# Fitting a minibinder to TniQ

This site on the TniQ protein from Spiribacter poses a problem of mixed chemistry: nonpolar side chains lie close to acidic, basic and other polar groups. A binder has to cover the oily surface while leaving nearby charges with a partner or access to water. The starting minibinder, 71 residues long, meets the site with two helices and a loop.

Target sequence, possibly a single domain of the protein: MDSTTAERRYRAFLAAAQLRFPWQFRTRGQSDDQEGVQVDVPPGWYGVLERLFHDVEAVMPAAEREGFRWRRLCARHAMLEVAFDGLRDPVSPRVVEARERAAVTCDVCGHPGARREVAGRYAVSCTRHFIQRLLQCHPEGESGARLWWGTPQPVLGGRSPAAYMEADPPTETLIEQALRLAMPPVPRLDAPNRERLQAAWPVLDEALGERLRSLRVAAFDPRSGRGGTLIAMLAGDADPSAQAAAVTRLARNGFSDLRLRLVGQSDLASPAAAADPWACMLALEASIDIPRATPDQSVLVR

Starting binder sequence: MLREIFDFMLERRKREGNVENLEAYLIILKLFIENAEKFKFEGLTLEEQKKIFKEQYEKFKKAYEELKKKQ

The two are predicted to dock like this:
């Protein structure tokens, strides 16, 4: 929705609210600028606010209406923020109820939703709008996300995700799971980053010995070349003392920016893994294999 | 489709060339098979899902055994 259409919707909402609940929107003095009432909520929450205005209308004694007005009705960190002047006791419970409604109301469309994080930003989203926000953060950028969104999927009966959502299906469908299962390409490590991370192998070999069987990195930032979590897969069980020793050794060898997770093969068969094997599988798909350096490749015929 | 997703993941594991990575997937696929009733995919019956998980387990197992023999 473009900014002109969004601004028109906002003005229409505010005008309608002021017409239907005039005593709640009294201004004190001059212009109609922000000093009267500050309203800055996403459109999907307009219905939450209208319910709040109705509820306050029903509970405010007539004698107390003249002293009441809204000061601030804003979204902040995916929470409804409300400030008002006037009698508090009948209003405060309605404000709590409105905040609770907002917490489960999609801020785009007003359908049922949940507070969800995408790329470090919280919003209350239904499944459909959560998927749209997740696609905006697609590892291959907007082009990759648009291609996937428009591509027919066997799990959706040959429909693209876009076509499936247009058919008005339940928004809590397989599409959220299918998107996560479709596993966008994991960014490759360039040669400098690969060589640096491969240098962790001898450091960890000294700390963990022959039990160290594979090394992967998750949440790595390829642009900075720093950060992330090394996942060291071990024969047998991991123990806390081995982890502490390995972390210390990594820090002393120039890897203090990396976290370390030891995973024994029994951890993959644990009760927690059995409860959510998709989470285990997705964690492996979100990480990059770090092979041992081949001695001959670094000095081949030079 | 679920088969194509697993086929994609198998190809990635083969390119990594590490038998331990394939073994991790065998353990996870066994969990899918043993707990198949807990995982419902639209357009598939429980029986179809079990069949797909078992087929994929055998594909990963074959790749695991071939790679292990080279090492």
């Amino acid at each position: 929705m473009d900014s002109t259409t969004a601004e028109r919707r906002y003005r229409a909402f505010l005008a309608a609210a002021q017409l239907r609940f005039p005593w709640q929107f009294r201004t004190r003095g001059q212009s109609d600028d922000q000093e009267g009432v500050q309203v800055d909520v996403p459109p999907g929450w307009y219905g939450v606010l209208e319910r709040l205005f109705h509820d306050v209308e029903a509970v405010m004694p007539a004698a107390e209406r003249e002293g009441f007005r809204w000061r601030r009705l804003c979204a902040r960190h995916a929470m409804l923020e409300v400030a008002f002047d006037g009698l508090r006791d009948p209003v405060s419970p309605r404000v709590v109820e409105a905040r609770e409604r907002a917490a489960v109301t999609c801020d785009v469309c007003g359908h049922p939703g949940a507070r969800r994080e995408v790329a470090g930003r919280y919003a209350v989203s239904c499944t459909r709008h959560f998927i749209q926000r997740l696609l905006q953060c697609h590892p291959e950028g907007e082009s990759g996300a648009r291609l996937w969104w428009g591509t027919p999927q066997p799990v959706l009966g040959g429909r693209s995700p876009a076509a499936y959502m247009e058919a008005d299906p339940p928004t809590e469908t397989l599409i959220e799971q299918a998107l996560r299962l479709a596993m966008p390409p994991v960014p490759r490590l360039d040669a400098p980053n690969r060589e640096r991370l491969q240098a962790a192998w001898p450091v960890l070999d000294e700390a963990l010995g022959e039990r160290l069987r594979s090394l992967r990195v998750a949440a790595f930032d390829p642009r900075s070349g720093r950060g992330g979590t090394l996942i060291a897969m071990l024969a047998g069980d991991a123990d806390p003392s081995a982890q502490a020793a390995a972390v210390t050794r990594l820090a002393r060898n120039g890897f203090s920016d990396l976290r370390l997770r030891l995973v024994g093969q029994s951890d993959l068969a644990s009760p927690a893994a059995a409860a959510d094997p998709w989470a285990c599988m997705l964690a492996l798909e979100a990480s990059i294999d770090i092979p041992r350096a081949t001695p001959d490749q670094s000095v081949l015929v030079r | 489709m679920l088969r194509e997703i697993f086929d994609f993941m198998l190809e990635r594991r083969k390119r990594e060339g590490n038998v331990e990575n394939l073994e991790a997937y065998l353990i996870i696929l066994k969990l899918f098979i043993e707990n198949a009733e807990k995982f419902k995919f639209e357009g598939l019956t429980l029986e179809e899902q079990k069949k797909i998980f078992k087929e994929q387990y055998e594909k990963f197992k074959k790749a695991y055994e071939e790679l292990k023999k080279k090492q």

All structures and effects here are computed by comparing modelled interfaces, and none is measured. Each candidate makes a change to the binder and is judged against the best design so far.

## Binder helix 2 and the loop beyond it

What does p.Lys40Met do in the binder's loop?

Prediction: Predicted affinity is essentially unchanged. Neither lysine nor methionine keeps a steady contact with the target, which probably explains why losing the charge matters little. The pose shifts, with binder Glu20 gaining a salt bridge to target Arg213 and binder Phe39 reaching target Asp276, but there is no net benefit. The starting design is retained.

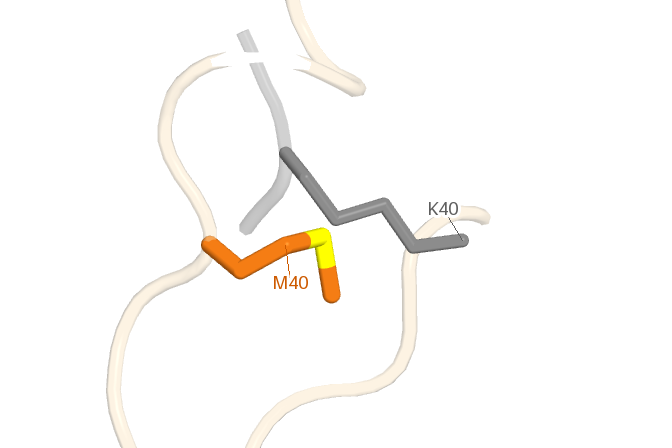
The p.Lys40Met site, with no target residue near enough to draw; in the close-ups, old side chains are gray, new ones orange and target residues blue. These views use one predicted model apiece and draw its polar contacts as dashes; only those that persist from model to model count as bonds in the text.

How does p.Tyr25Asn, in helix 2, affect the interface?

Prediction: The modelled interface improves. Tyrosine lies against target Met281, Leu284 and Glu285 and hydrogen-bonds to Glu285, whereas asparagine touches only Met281. Binder Asn18 also loses its hydrogen bond to the backbone of target Arg213. These losses do not explain the gain, though a smaller side chain may let the helices settle more comfortably. Asn25 is carried forward.

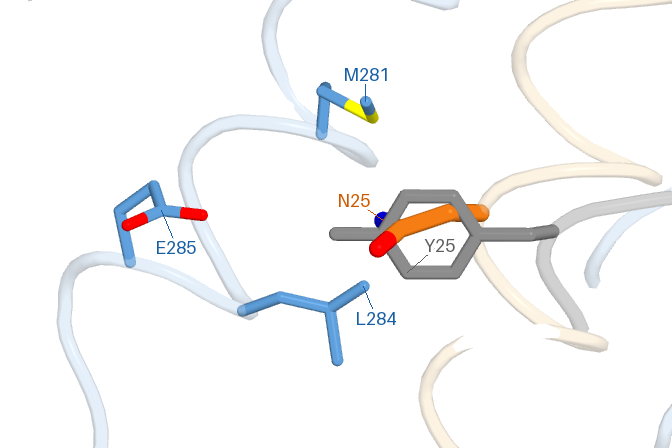
The change p.Tyr25Asn beside target Met281, Leu284 and Glu285.

What follows from p.Asn35Leu, further along that helix?

Prediction: This change is expected to reduce affinity sharply. Asparagine only grazes target Ala274, yet with leucine the binder cannot be placed reliably. So slight a contact does not account for the result; the polar amide may matter to the binder's own shape. Asn35 stays.

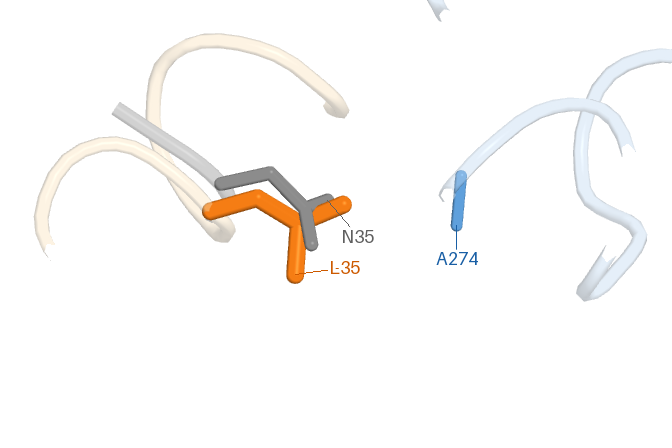
The p.Asn35Leu candidate overlaid on the earlier pose, near target Ala274.

## Helix 1 and the start of helix 2

What is the effect of p.Phe8Ser in helix 1?

Prediction: The modelled interaction gets much weaker. In the best design so far, the phenylalanine ring rests on target Leu147; with serine, no dependable binding pose emerges. A small hydroxyl-bearing side chain presumably cannot replace the ring's nonpolar cover. Phe8 is kept.

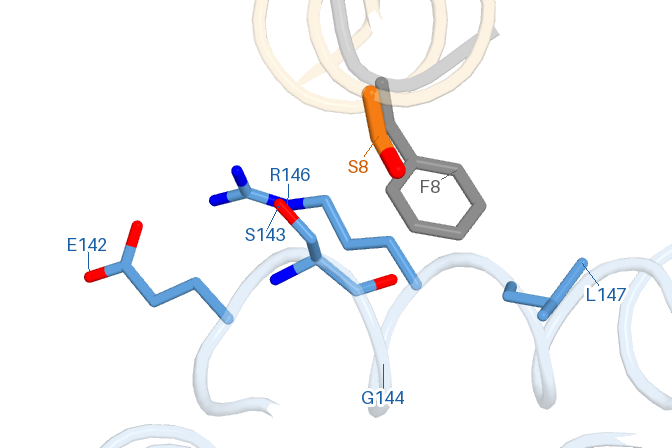
The p.Phe8Ser candidate superimposed on the earlier pose, with target Glu142, Ser143, Gly144, Arg146 and Leu147.

How does p.Glu20Asp fare near the start of helix 2?

Prediction: Predicted affinity is higher. The change keeps the negative charge and shortens the side chain by a methylene group. Both acids lie against target Arg213, so the contacts offer no clear reason for the improvement. Asp20 joins Asn25 in the best design so far.

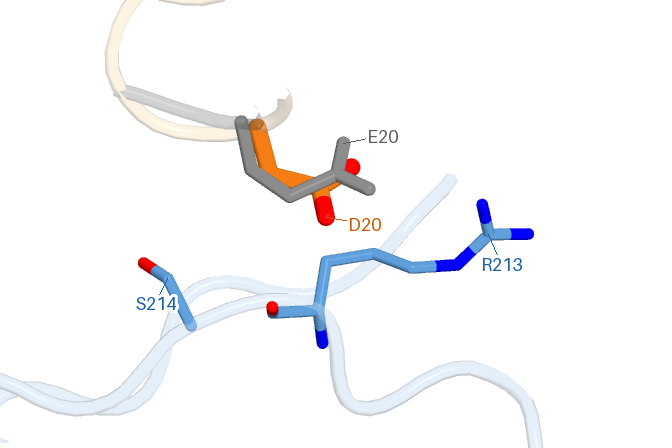
The change p.Glu20Asp next to target Arg213 and Ser214.

What happens a turn later, with p.Glu23Ala?

Prediction: The modelled interaction is about as strong as before. Glutamate hydrogen-bonds to target Gln265, while alanine has no lasting target contact, and binder Ile27 loses touch with Gln265 too. The hydrogen bond may be worth little because water can satisfy both partners, or alanine's preference for helices may offset its loss. The change is not adopted.

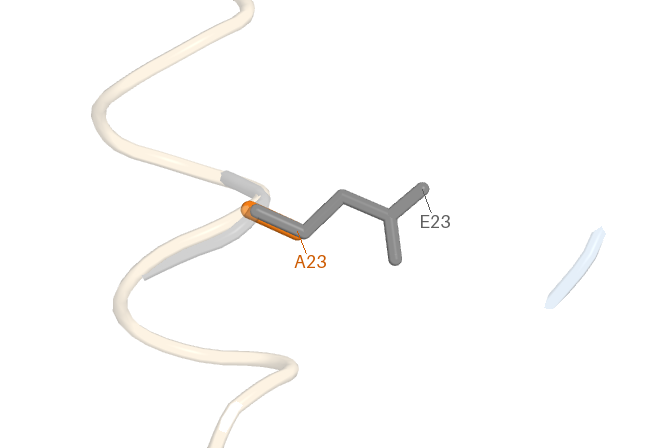
The p.Glu23Ala site with the old binder overlaid on the new pose and no target residue within drawing range.

## The loop and the surface facing the target's arginines

Back in the binder's loop, what does p.Phe39Leu do?

Prediction: The change is expected to enhance affinity. Leucine, like phenylalanine, sits against target Pro277, so the contact remains nonpolar with less bulk. Elsewhere, binder Asp20 gains a salt bridge to target Arg213, while binder Ile5 leaves target Trp278 and binder Phe6 and Asn25 leave target Met281. This suggests that the benefit may come from a reseating of the binder. Leu39 is carried forward with Asp20 and Asn25.

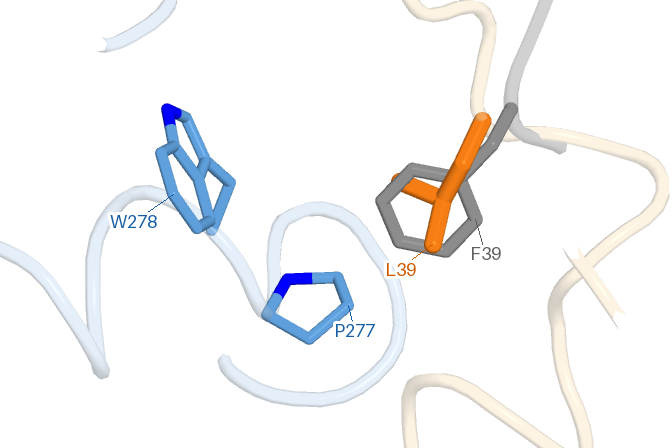
The change p.Phe39Leu beside target Pro277 and Trp278.

How does the interface respond to p.Arg13Trp in helix 1?

Prediction: The modelled interface deteriorates severely, and the candidate has no well-defined pose. Arginine forms a salt bridge with target Glu285, although it also lies near the like charge of target Arg216. Tryptophan removes that repulsion but gives up the bridge and brings a rigid ring system into a charged area. The bridge appears to matter more, and Arg13 remains.

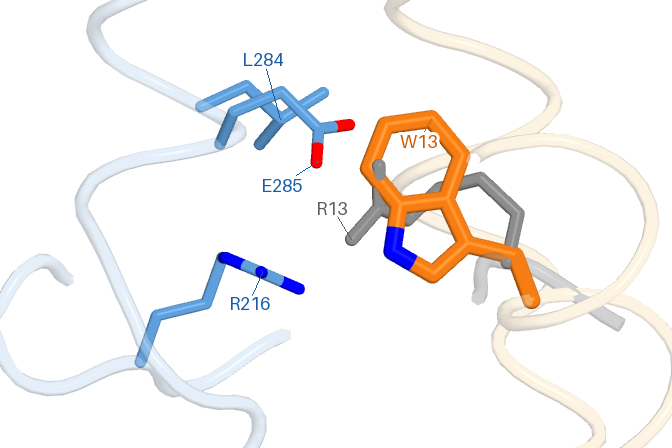
The p.Arg13Trp candidate placed on the earlier pose, with target Arg216, Leu284 and Glu285.

What comes of p.Asp20Phe in helix 2?

Prediction: Little changes in predicted affinity. Phenylalanine gives up the salt bridge to target Arg213 but still lies against that residue, and it also reaches target Met233, Leu234, Ala235 and Gln265. Binder Phe6 and Asn25 regain contact with target Met281. Broader packing plausibly makes up for the lost charge pair, so an acid is not essential here. With no clear gain, Asp20 stays.

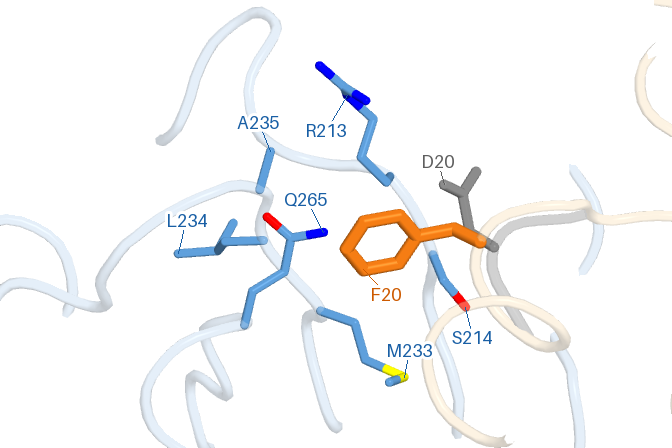
The change p.Asp20Phe among target Arg213, Ser214, Met233, Leu234, Ala235 and Gln265.

## The target-facing side of helix 1

What is the outcome of p.Met9Asp?

Prediction: Predicted affinity is far lower. Methionine stretches across target Trp278, Met281 and Glu285, whereas the aspartate candidate finds no convincing placement. A short carboxylate would cover the nonpolar residues poorly and put negative charge beside Glu285, and either could contribute. Met9 is retained.

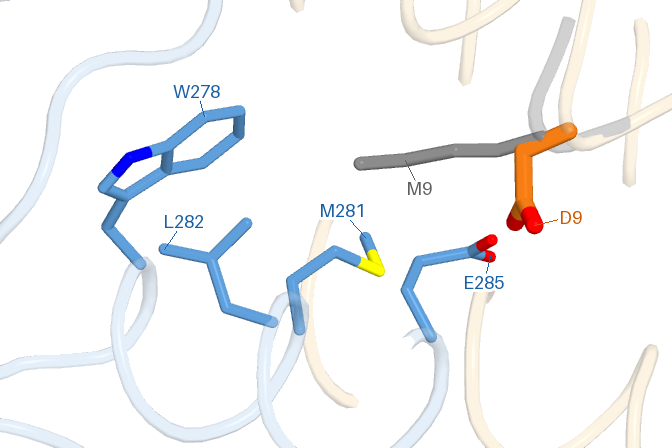
The p.Met9Asp candidate overlaid on the earlier pose, with target Trp278, Met281, Leu282 and Glu285.

How does the neighbouring change p.Phe8Glu fare?

Prediction: The modelled interaction gets weaker, though less drastically than with serine. The ring's contact with target Leu147 disappears, and glutamate finds no steady partner. Both polar replacements point to a need for nonpolar bulk, although the contacts do not show why glutamate costs less. Phe8 stays in place.

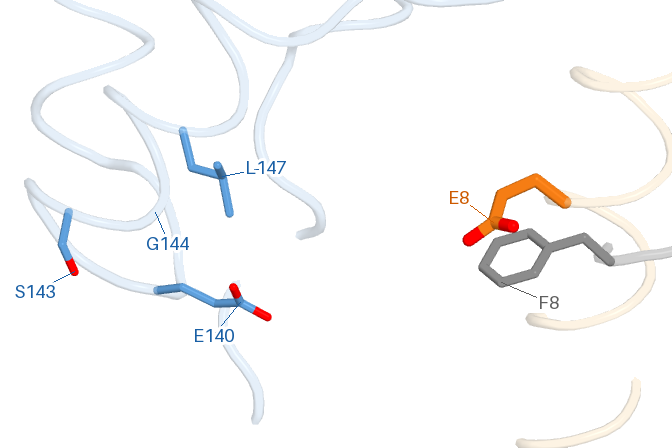
The change p.Phe8Glu near target Glu140, Ser143, Gly144 and Leu147.

What does the charge reversal p.Arg13Asp do?

Prediction: It is expected to reduce affinity greatly, leaving the binder's position uncertain. Aspartate might in principle attract target Arg216, but it forfeits arginine's salt bridge and would face target Glu285 with a like charge. Together with the tryptophan result, this suggests that the long, positive side chain is valuable despite its basic neighbour. Arg13 is kept.

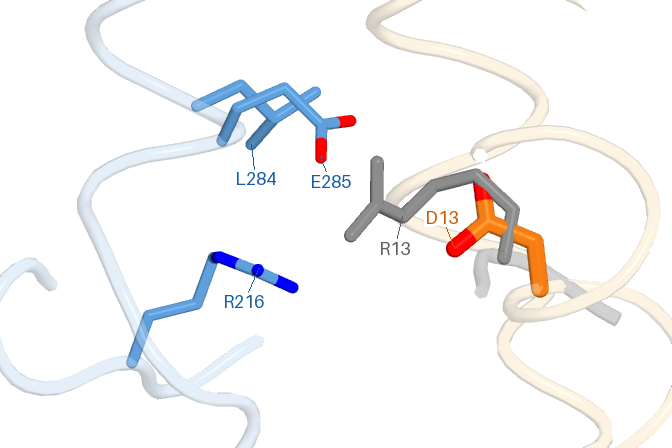
The p.Arg13Asp candidate superimposed on the earlier pose, beside target Arg216, Leu284 and Glu285.

## The target-facing side of helix 2

What effect does p.Asn21Tyr have?

Prediction: The modelled interface deteriorates markedly. Asparagine hydrogen-bonds to target Ser214 and Asp289. Tyrosine keeps a bond to Ser214, adds another to the backbone of target Leu215, and presses against target Ser214, Arg216 and Met233; binder Phe6 and Asn25 also return to target Met281. However, the bond to Asp289 is lost, as is the salt bridge between binder Asp20 and target Arg213. The ring probably disturbs a polar arrangement that suits a compact amide, and the added contacts do not compensate. Asn21 remains.

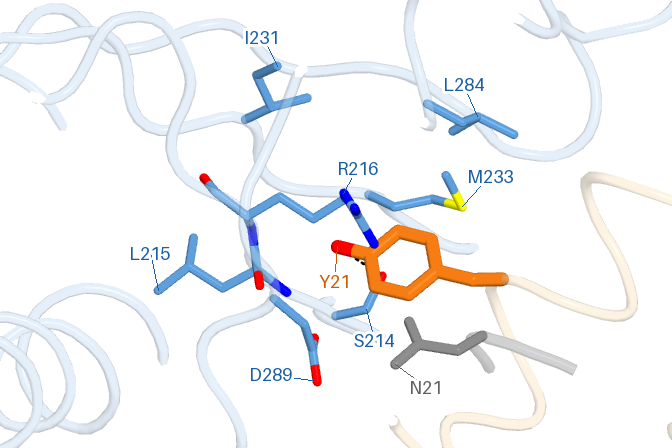
The change p.Asn21Tyr among target Ser214, Leu215, Arg216, Ile231, Met233, Leu284 and Asp289.

How does p.Ile27Glu play out in the middle of the helix?

Prediction: Predicted affinity is much lower. Isoleucine nestles against target Gln265, Leu268 and Ala269, while glutamate yields no trustworthy pose. The likely cost is stripping water from a carboxylate on a largely nonpolar surface with no positive partner. Ile27 is retained.

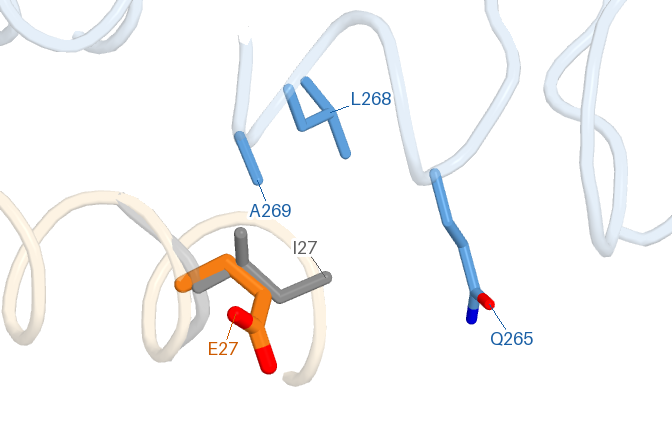
The p.Ile27Glu candidate laid over the earlier pose, with target Gln265, Leu268 and Ala269.

## What this target wants from a binder

The best design overall is p.Glu20Asp/p.Tyr25Asn/p.Phe39Leu. Its predicted affinity is far higher than that of the starting design, and its interface is modelled with confidence.

Final binder sequence: MLREIFDFMLERRKREGNVDNLEANLIILKLFIENAEKLKFEGLTLEEQKKIFKEQYEKFKKAYEELKKKQ

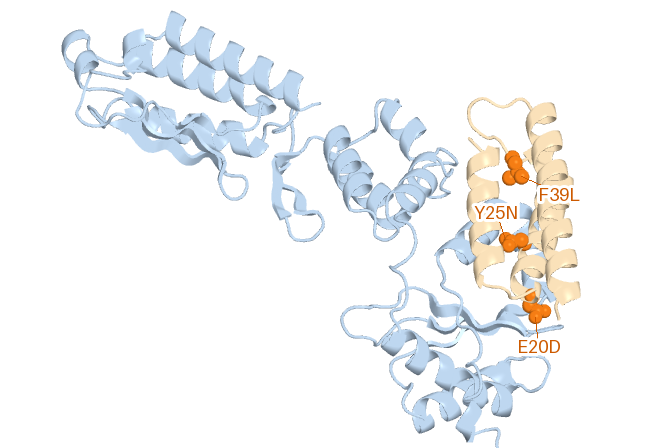
The whole final complex, with the target pale blue, the binder pale orange and the side chains that differ from the start as orange spheres.

The predictions favor substantial nonpolar side chains at binder positions 8, 9 and 27: Phe8 on target Leu147, Met9 across target Trp278 and Met281, and Ile27 on target Leu268 and Ala269. Binder Ile28, Leu31 and Phe32 extend this packing around target Pro277, although no candidate tests them.

In the polar part of the site, they favor binder Arg13 paired with target Glu285, and a compact Asn21 bonded to target Ser214 and Asp289. Binder Arg12 bridges to target Glu140 and Glu285, and binder Glu16 to target Arg216, but these pairs are also untested.

Smaller side chains are preferred in the modelled interface at binder positions 25 and 39, asparagine over tyrosine and leucine over phenylalanine. Size is not the whole story at position 20, where aspartate outperforms glutamate and phenylalanine roughly matches aspartate. Positions 23 and 40 tolerate the replacements tried.

The predictions argue against serine or glutamate at binder position 8, acids at 9 and 27, tryptophan or aspartate at 13, tyrosine at 21 and leucine at 35. They favor matching each side chain to its local surface over simply adding contacts.